Antibody variants against an Acidiphilium WGR domain protein

How do you hold on to a surface that is greasy in one spot and charged all around it? That was the problem posed by our target, a WGR domain-containing protein from Acidiphilium. Its site combined a loop bearing leucine and phenylalanine with strands rich in aspartate and arginine. Plausible as they may sound, the structures and binding effects that follow were all computed, and none was measured.

Here was the target: MKQSPAMDGVILELRARAPELNRFRSWRIEIDRDLFGLLNARITYGRIGTTGRTLRWDFENDAEAARFLRVKLRRRASGTMRRGAAYRVVEASPVVAPFVGMFMPIDG

And here was the starting antibody Fv: VH: QVQLQQSGPRLVRPSQTLSLTCAISGDSSITDESTQSWIRQSPSRGLEWLGRTYWDDKKINKYAVSVESRITVNPDTSRNQFTLQLNSVTPEDTALYYCARALNPLSGEELKYYWGQGTLVTVSS VL: QSALTQPASVSGSPGQSITISCTGTSSKVFYNNYVHWYQQHPDKAPKVLLYEVSKRPSGVSSRFSGSKSGNTASLTISGLQAEDQADYHCQSLTSDGEVVFGGGTKLTVL

Modelled complex:
């Protein structure tokens, strides 16, 4: 049985730009633990350069957080293919590297 | 300014239930993204984390293994407070009890946390 | 028996540097660099000095620094001052999600 990866320390920011269509999208997730050990995620999304909207989740364990992240990333990869402006990685912490293979780096 | 104000009995007899309350005041709410914990301190064992809870009762609380069969930590959103209940106490549960809150900082934000003033609880006949 | 071992006491003179150790008693502690340090003066609640090994909250002097190597975390206080006389506690997280504290270290400034 594989152990779930440790999920605290996830930082990932994705951006999709299509200036011709006036579309400038940002999607950011952070997963970390608070002072007393609880694992949580915050997702901030919206137009690049704005405050955006933040949504939050808490997790019982790392496996739950990993499944959550995989679902969110699959949706982002699927949605961006329809519009011709793919999300690209702007920032990724080492912890998130196993999860982002479906995305192109911004300088890639 | 956020403060944690503790209340509850200072003397509890063996085999009874210890009940403590921690009220949150100021511009902060128990429904903020935060963890509520109880920590106790004694000369022989130092600091001991007892457990944590969230305001949302659908969340799974976590308790220290040493007390998990006897402890409940509950939020009370209507009164902006949270409680500790420790059943079947013995003199070894004599300690200074603290409540605490932690907010998880976002990248670039300051760490926010709060501790109550402490309540010395003696378990004795 | 604490899952984290600290020396019971350490001492130093003003201006000196001292180091307080925190050693895990099993491989389950220090999960994902989850190490915090607290300062506690008499009759006061603990105050966070460092979190996540070495991160310092605003308002905490740069004289306090932290490190971790293997199964031992260290708090270093440089330029020791009289007001540094206090108890110091380390906190960690186990791989089972339990929060654990060391036994505490009493620092005496001579």
């Amino acid at each position: 049985m594989k152990q779930s990866p440790a999920m605290d320390g996830v930082i990932l920011e994705l951006r999709a730009r299509a200036p011709e269509l006036n579309r400038f999208r940002s999607w950011r997730i952070e997963i970390d633990r608070d002072l007393f050990g609880l694992l949580n995620a915050r997702i901030t999304y919206g137009r690049i350069g704005t405050t955006g909207r933040t949504l939050r989740w808490d997790f019982e364990n790392d496996a739950e957080a990993a499944r959550f992240l995989r679902v969110k990333l699959r949706r982002r990869a699927s949605g961006t293919m329809r519009r011709g402006a793919a999300y690209r990685v702007v920032e990724a912490s080492p912890v998130v590297a196993p999860f982002v293979g479906m995305f192109m780096p911004i300088d890639g | 300014q956020v403060q944690l104000q503790q209340s509850g009995p200072r003397l509890v007899r063996p085999s009874q239930t210890l009940s403590l309350t921690c009220a949150i005041s100021g511009d902060s709410s128990i429904t903020d993204e935060s963890t509520q914990s109880w920590i106790r301190q004694s000369p022989s064992r130092g600091l001991e984390w007892l457990g944590r809870t969230y305001w949302d009762d659908k969340k799974i609380n976590k308790y220290a293994v040493s007390v998990e069969s006897r402890i409940t930590v509950n939020p009370d959103t209507s009164r902006n407070q949270f409680t500790l209940q420790l059943n079947s106490v013995t003199p070894e549960d004599t300690a200074l009890y603290y409540c605490a809150r932690a907010l998880n900082p976002l990248s670039g934000e300051e760490l926010k946390y709060y501790w109550g003033q402490g309540t010395l609880v003696t378990v004795s006949s | 028996q604490s899952a984290l071992t600290q020396p019971a006491s350490v001492s130093g003179s003003p201006g000196q540097s001292i180091t307080i150790s925190c050693t895990g008693t099993s491989s389950k502690v220090f999960y994902n660099n989850y190490v915090h340090w607290y300062q506690q003066h008499p009759d006061k609640a603990p105050k966070v000095l460092l979190y996540e090994v070495s991160k310092r909250p605003s308002g905490v002097s740069s004289r306090f620094s932290g490190s971790k190597s293997g199964n031992t975390a260290s708090l270093t206080i440089s330029g020791l001052q009289a007001e540094d006389q206090a108890d110091y506690h380390c906190q960690s997280l186990t791989s089972d999600g339990e929060v654990v504290f060391g036994g505490g270290t009493k620092l005496t400034v001579l």

I'll number each chain sequentially and mark the binder's residues VH or VL, so anything unmarked belongs to the target. Each mutant was built on, and compared with, the best design so far, which I'll call the baseline.

1. VH L106D was predicted to be affinity-reducing. This CDR-H3 leucine had rested against the target's R42, so you might have expected an aspartate to form a salt bridge. But the mutant could not be placed reliably on the target, leaving no new contacts to explain the result. The starting design remained the baseline.

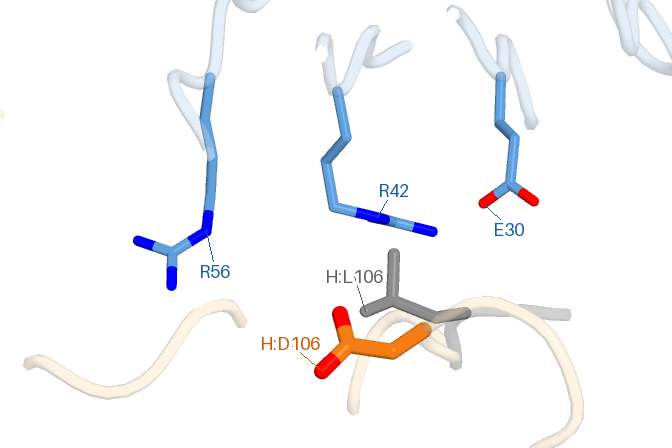
VH L106D is shown near target E30, R42 and R56, with the old side chain gray, the new one orange and target residues blue. Only one of the repeated predictions is pictured each time, with dashes for its possible hydrogen bonds; the discussion ignores those that don't recur across predictions.

2. VH A102V, as modelled, likely favored complex formation. The alanine, also in CDR-H3, had touched L35 and F36 of the target loop. Valine kept both and reached D34, so its extra methyl groups probably filled spare room. Elsewhere, VH R52 gained a salt bridge to E60, while VH T35 lost its hydrogen bond to D34. This mutant became the baseline.

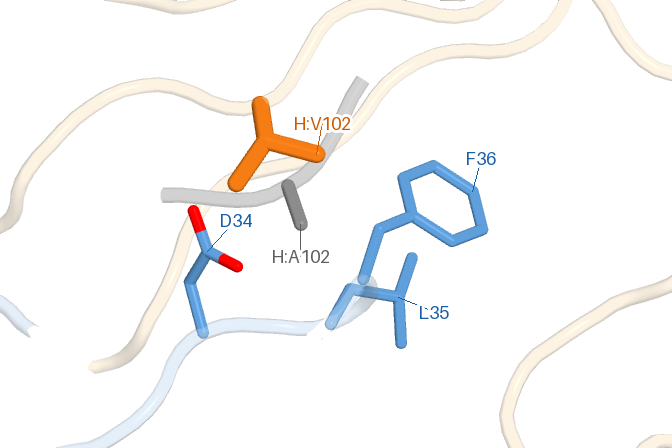
VH A102V is shown beside target D34, L35 and F36.

3. Predicted affinity after VH L111K was improved. The CDR-H3 leucine had lain against D34 and L35. Lysine still packed against D34 and added a salt bridge to D32, and VL E52 no longer sat close to that aspartate. A long chain with a positive tip seemed to suit this acidic edge, and the mutation was carried forward.

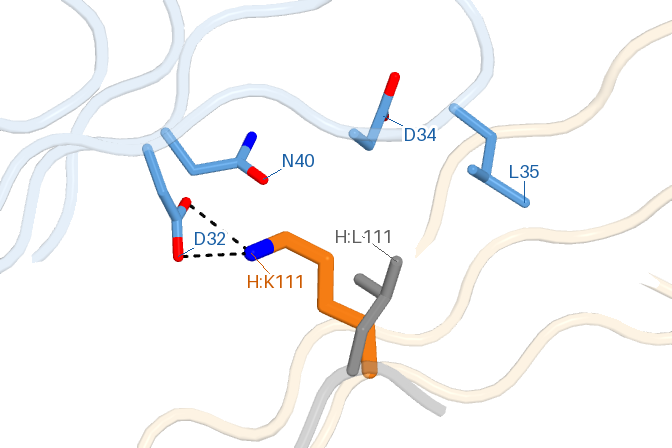
VH L111K is shown with target D32, D34, L35 and N40.

4. As for VH E33N, it was expected to bind about as tightly as the baseline. By now this CDR-H1 glutamate only grazed R56, whereas asparagine packed against it. Giving up a poorly engaged charge for some packing was apparently an even trade. The baseline stayed put.

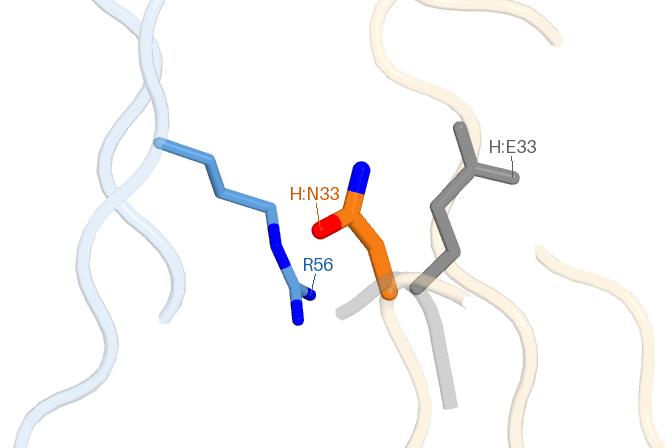
VH E33N is shown next to target R56.

5. Against the baseline, VH A100L/VL N32K was predicted to make a far poorer binder. The leucine, like the alanine before it, contacted F36. In CDR-L1, the asparagine had touched A6 and hydrogen-bonded to D8; lysine instead reached the S4 backbone and paired with D62. The binder shifted, and VH R52 lost its bonds to the F36 backbone and E60. Crowding at F36 or the lysine's new partners could have been responsible, but neither mutation was tested alone. Both were dropped.

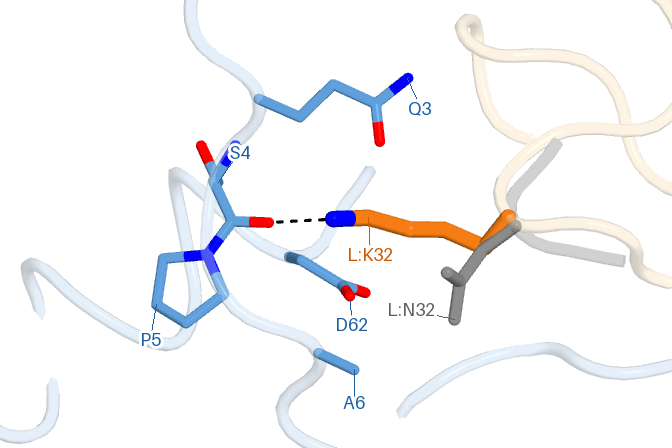
VL N32K is shown with target Q3, S4, P5, A6 and D62, the old binder overlaid on the new pose.

6. After VL V99E, the modelled interface was plausibly much less stable. This CDR-L3 valine had packed against F36. No trustworthy arrangement emerged for the mutant, but pressing a carboxylate against a phenyl ring would presumably strip away its water with little in return. Valine stayed.

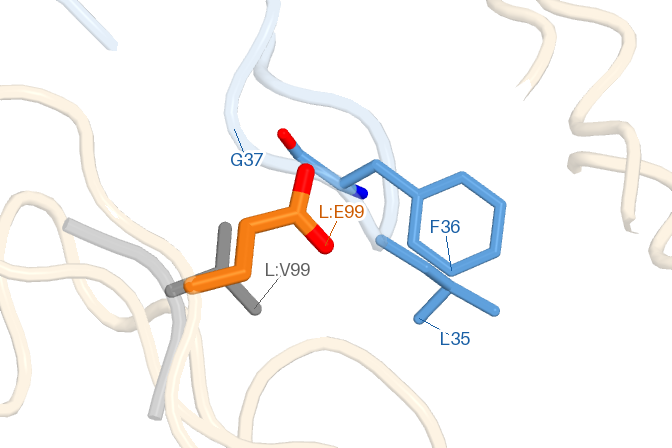
VL V99E, overlaid on the earlier design's pose, is shown with target L35, F36 and G37.

7. The prediction for VH E33N/K59W read affinity-enhancing. Where glutamate had skimmed R56, asparagine packed against it and hydrogen-bonded to N40. In CDR-H2, the lysine's salt bridge to D58 disappeared, and tryptophan found no lasting partner. Meanwhile, VH T31 and VH W55 gained backbone hydrogen bonds to R56, and VH N104 lost one. Since VH E33N alone had been neutral, the tryptophan may have helped indirectly, by itself or with the asparagine. Both entered the baseline.

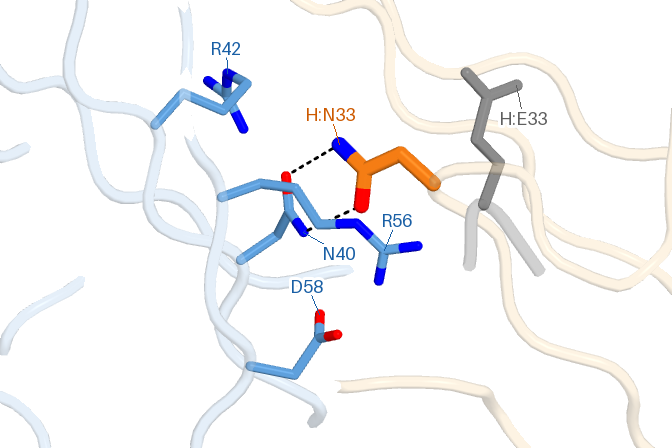
VH E33N is shown among target N40, R42, R56 and D58.

8. VH Y54V/K111D was computed to disfavor complex formation strongly. The CDR-H2 tyrosine had covered L38 and D58 and hydrogen-bonded to E60; valine retained only L38. The lysine had paired with D32, whereas aspartate made no steady contact and may have been repelled by the target's acids. The two effects could not be separated, and neither mutation was kept.

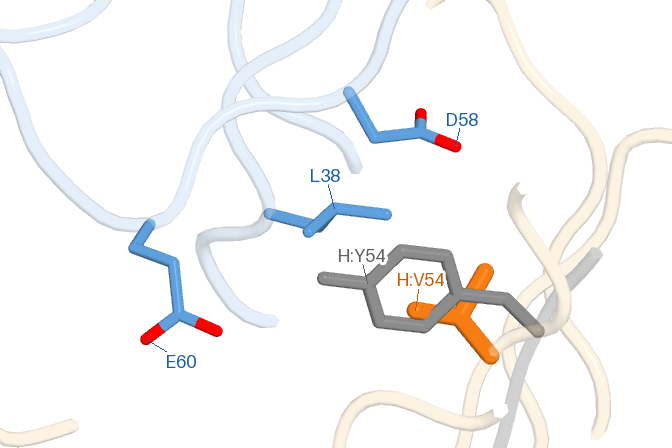
VH Y54V is shown with target L38, D58 and E60.

9. Predicted affinity after VH Y54H was greatly reduced. Histidine preserved the packing against L38 and D58 but lacked the hydrogen bond to E60, and VH K62 lost its salt bridge to that glutamate too. A ring alone was apparently no substitute for tyrosine's reach and hydroxyl. The baseline held.

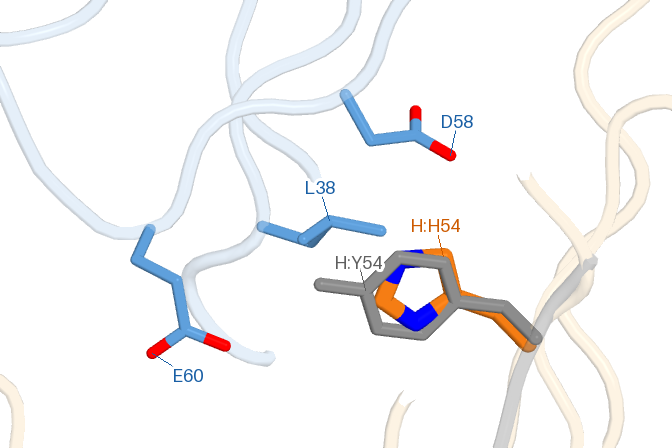
VH Y54H is shown beside target L38, D58 and E60.

10. As for VH R52Y, it was expected to bind far more loosely. This CDR-H2 arginine had done three jobs: hydrogen-bonding to the F36 backbone, lying against L38 and pairing with E60. Tyrosine managed only the packing, which suggested that the charged, hydrogen-donating tip mattered. Arginine was retained.

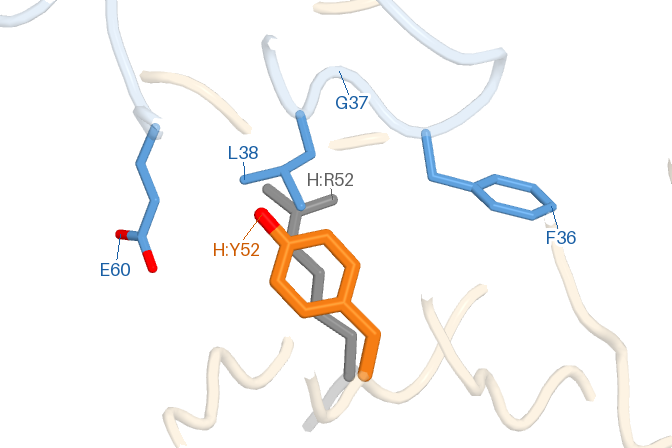
VH R52Y is shown with target F36, G37, L38 and E60.

11. Against the baseline, VH V102A was predicted to make a poorer binder. Valine had been packing against D34 and F36, while the restored alanine merely brushed D34. This reversal supported the idea that the extra bulk filled useful space, and valine stayed.

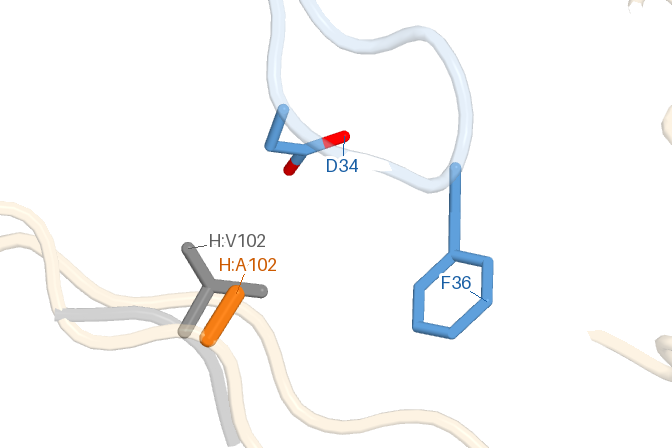
VH V102A is shown next to target D34 and F36.

12. After VL H36M, the modelled interface was plausibly far less stable. The CDR-L1 histidine had sat against L35. Methionine might seem a natural neighbor for leucine, but the mutant's placement was too uncertain to reveal why it fared badly. It was set aside.

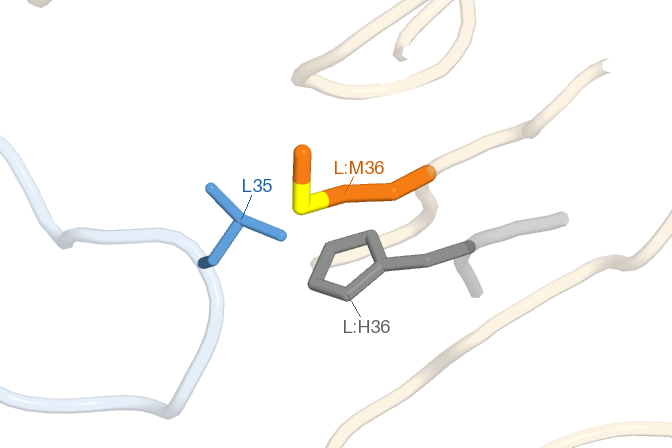
VL H36M is shown beside target L35.

13. VH Y54A was predicted to be affinity-reducing. Alanine scarcely reached L38 and D58 and could not replace tyrosine's hydrogen bond to E60. Once again, the VH K62 salt bridge went too. The penalty was milder than with histidine, a difference the contacts did not explain. Tyrosine remained.

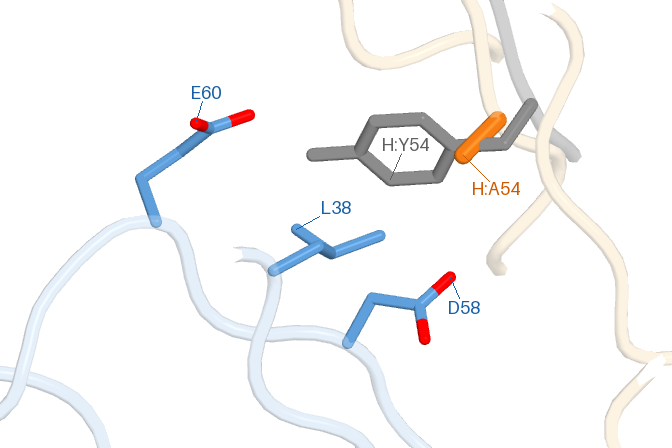
VH Y54A is shown with target L38, D58 and E60.

14. VL N32L, as modelled, likely left complex formation about unchanged. Leucine kept the asparagine's contact with A6 and gave up its hydrogen bond to D8, so that bond seemed to offer little net benefit. The mutation was not adopted.

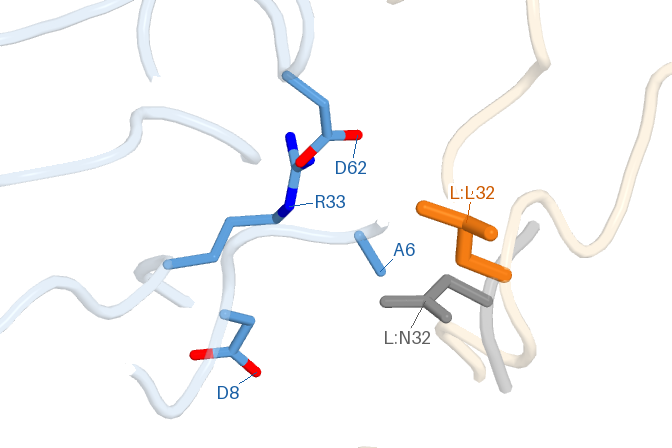
VL N32L is shown among target A6, D8, R33 and D62.

The best design overall therefore carried VH E33N/K59W/A102V/L111K, with VL unchanged. Its interface was modelled with confidence, and it was predicted to bind far better than the start.

Here was its sequence: VH: QVQLQQSGPRLVRPSQTLSLTCAISGDSSITDNSTQSWIRQSPSRGLEWLGRTYWDDKWINKYAVSVESRITVNPDTSRNQFTLQLNSVTPEDTALYYCARVLNPLSGEEKKYYWGQGTLVTVSS VL: QSALTQPASVSGSPGQSITISCTGTSSKVFYNNYVHWYQQHPDKAPKVLLYEVSKRPSGVSSRFSGSKSGNTASLTISGLQAEDQADYHCQSLTSDGEVVFGGGTKLTVL

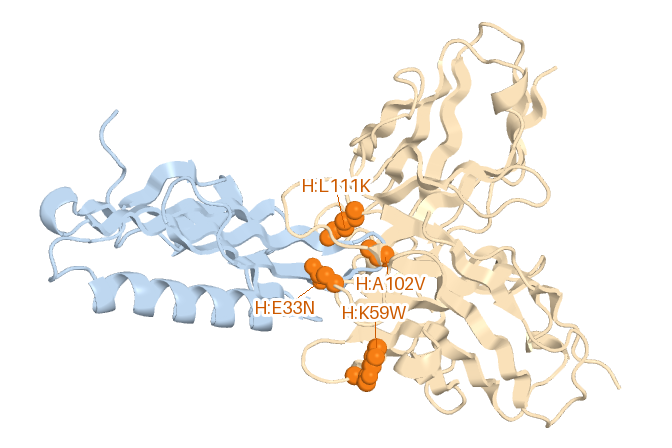
The whole final complex is shown with the target pale blue, the binder pale orange and side chains that differ from the start as orange spheres.

So what did this target want? Around its L35 and F36, the predictions favored close, uncharged packing: valine at VH 102 and VL 99, and histidine at VL 36. At the acidic flanks, they favored lysine at VH 111 facing D32, and arginine at VH 52 with tyrosine at VH 54, both resting on L38 and bonding to E60. Asparagine at VH 33 was favored when joined by tryptophan at VH 59, while VL 32 tolerated leucine. The predictions argued against acids at VH 106 or VL 99, methionine at VL 36, tyrosine at VH 52, smaller side chains at VH 54 or VH 102, and the combination VH A100L/VL N32K.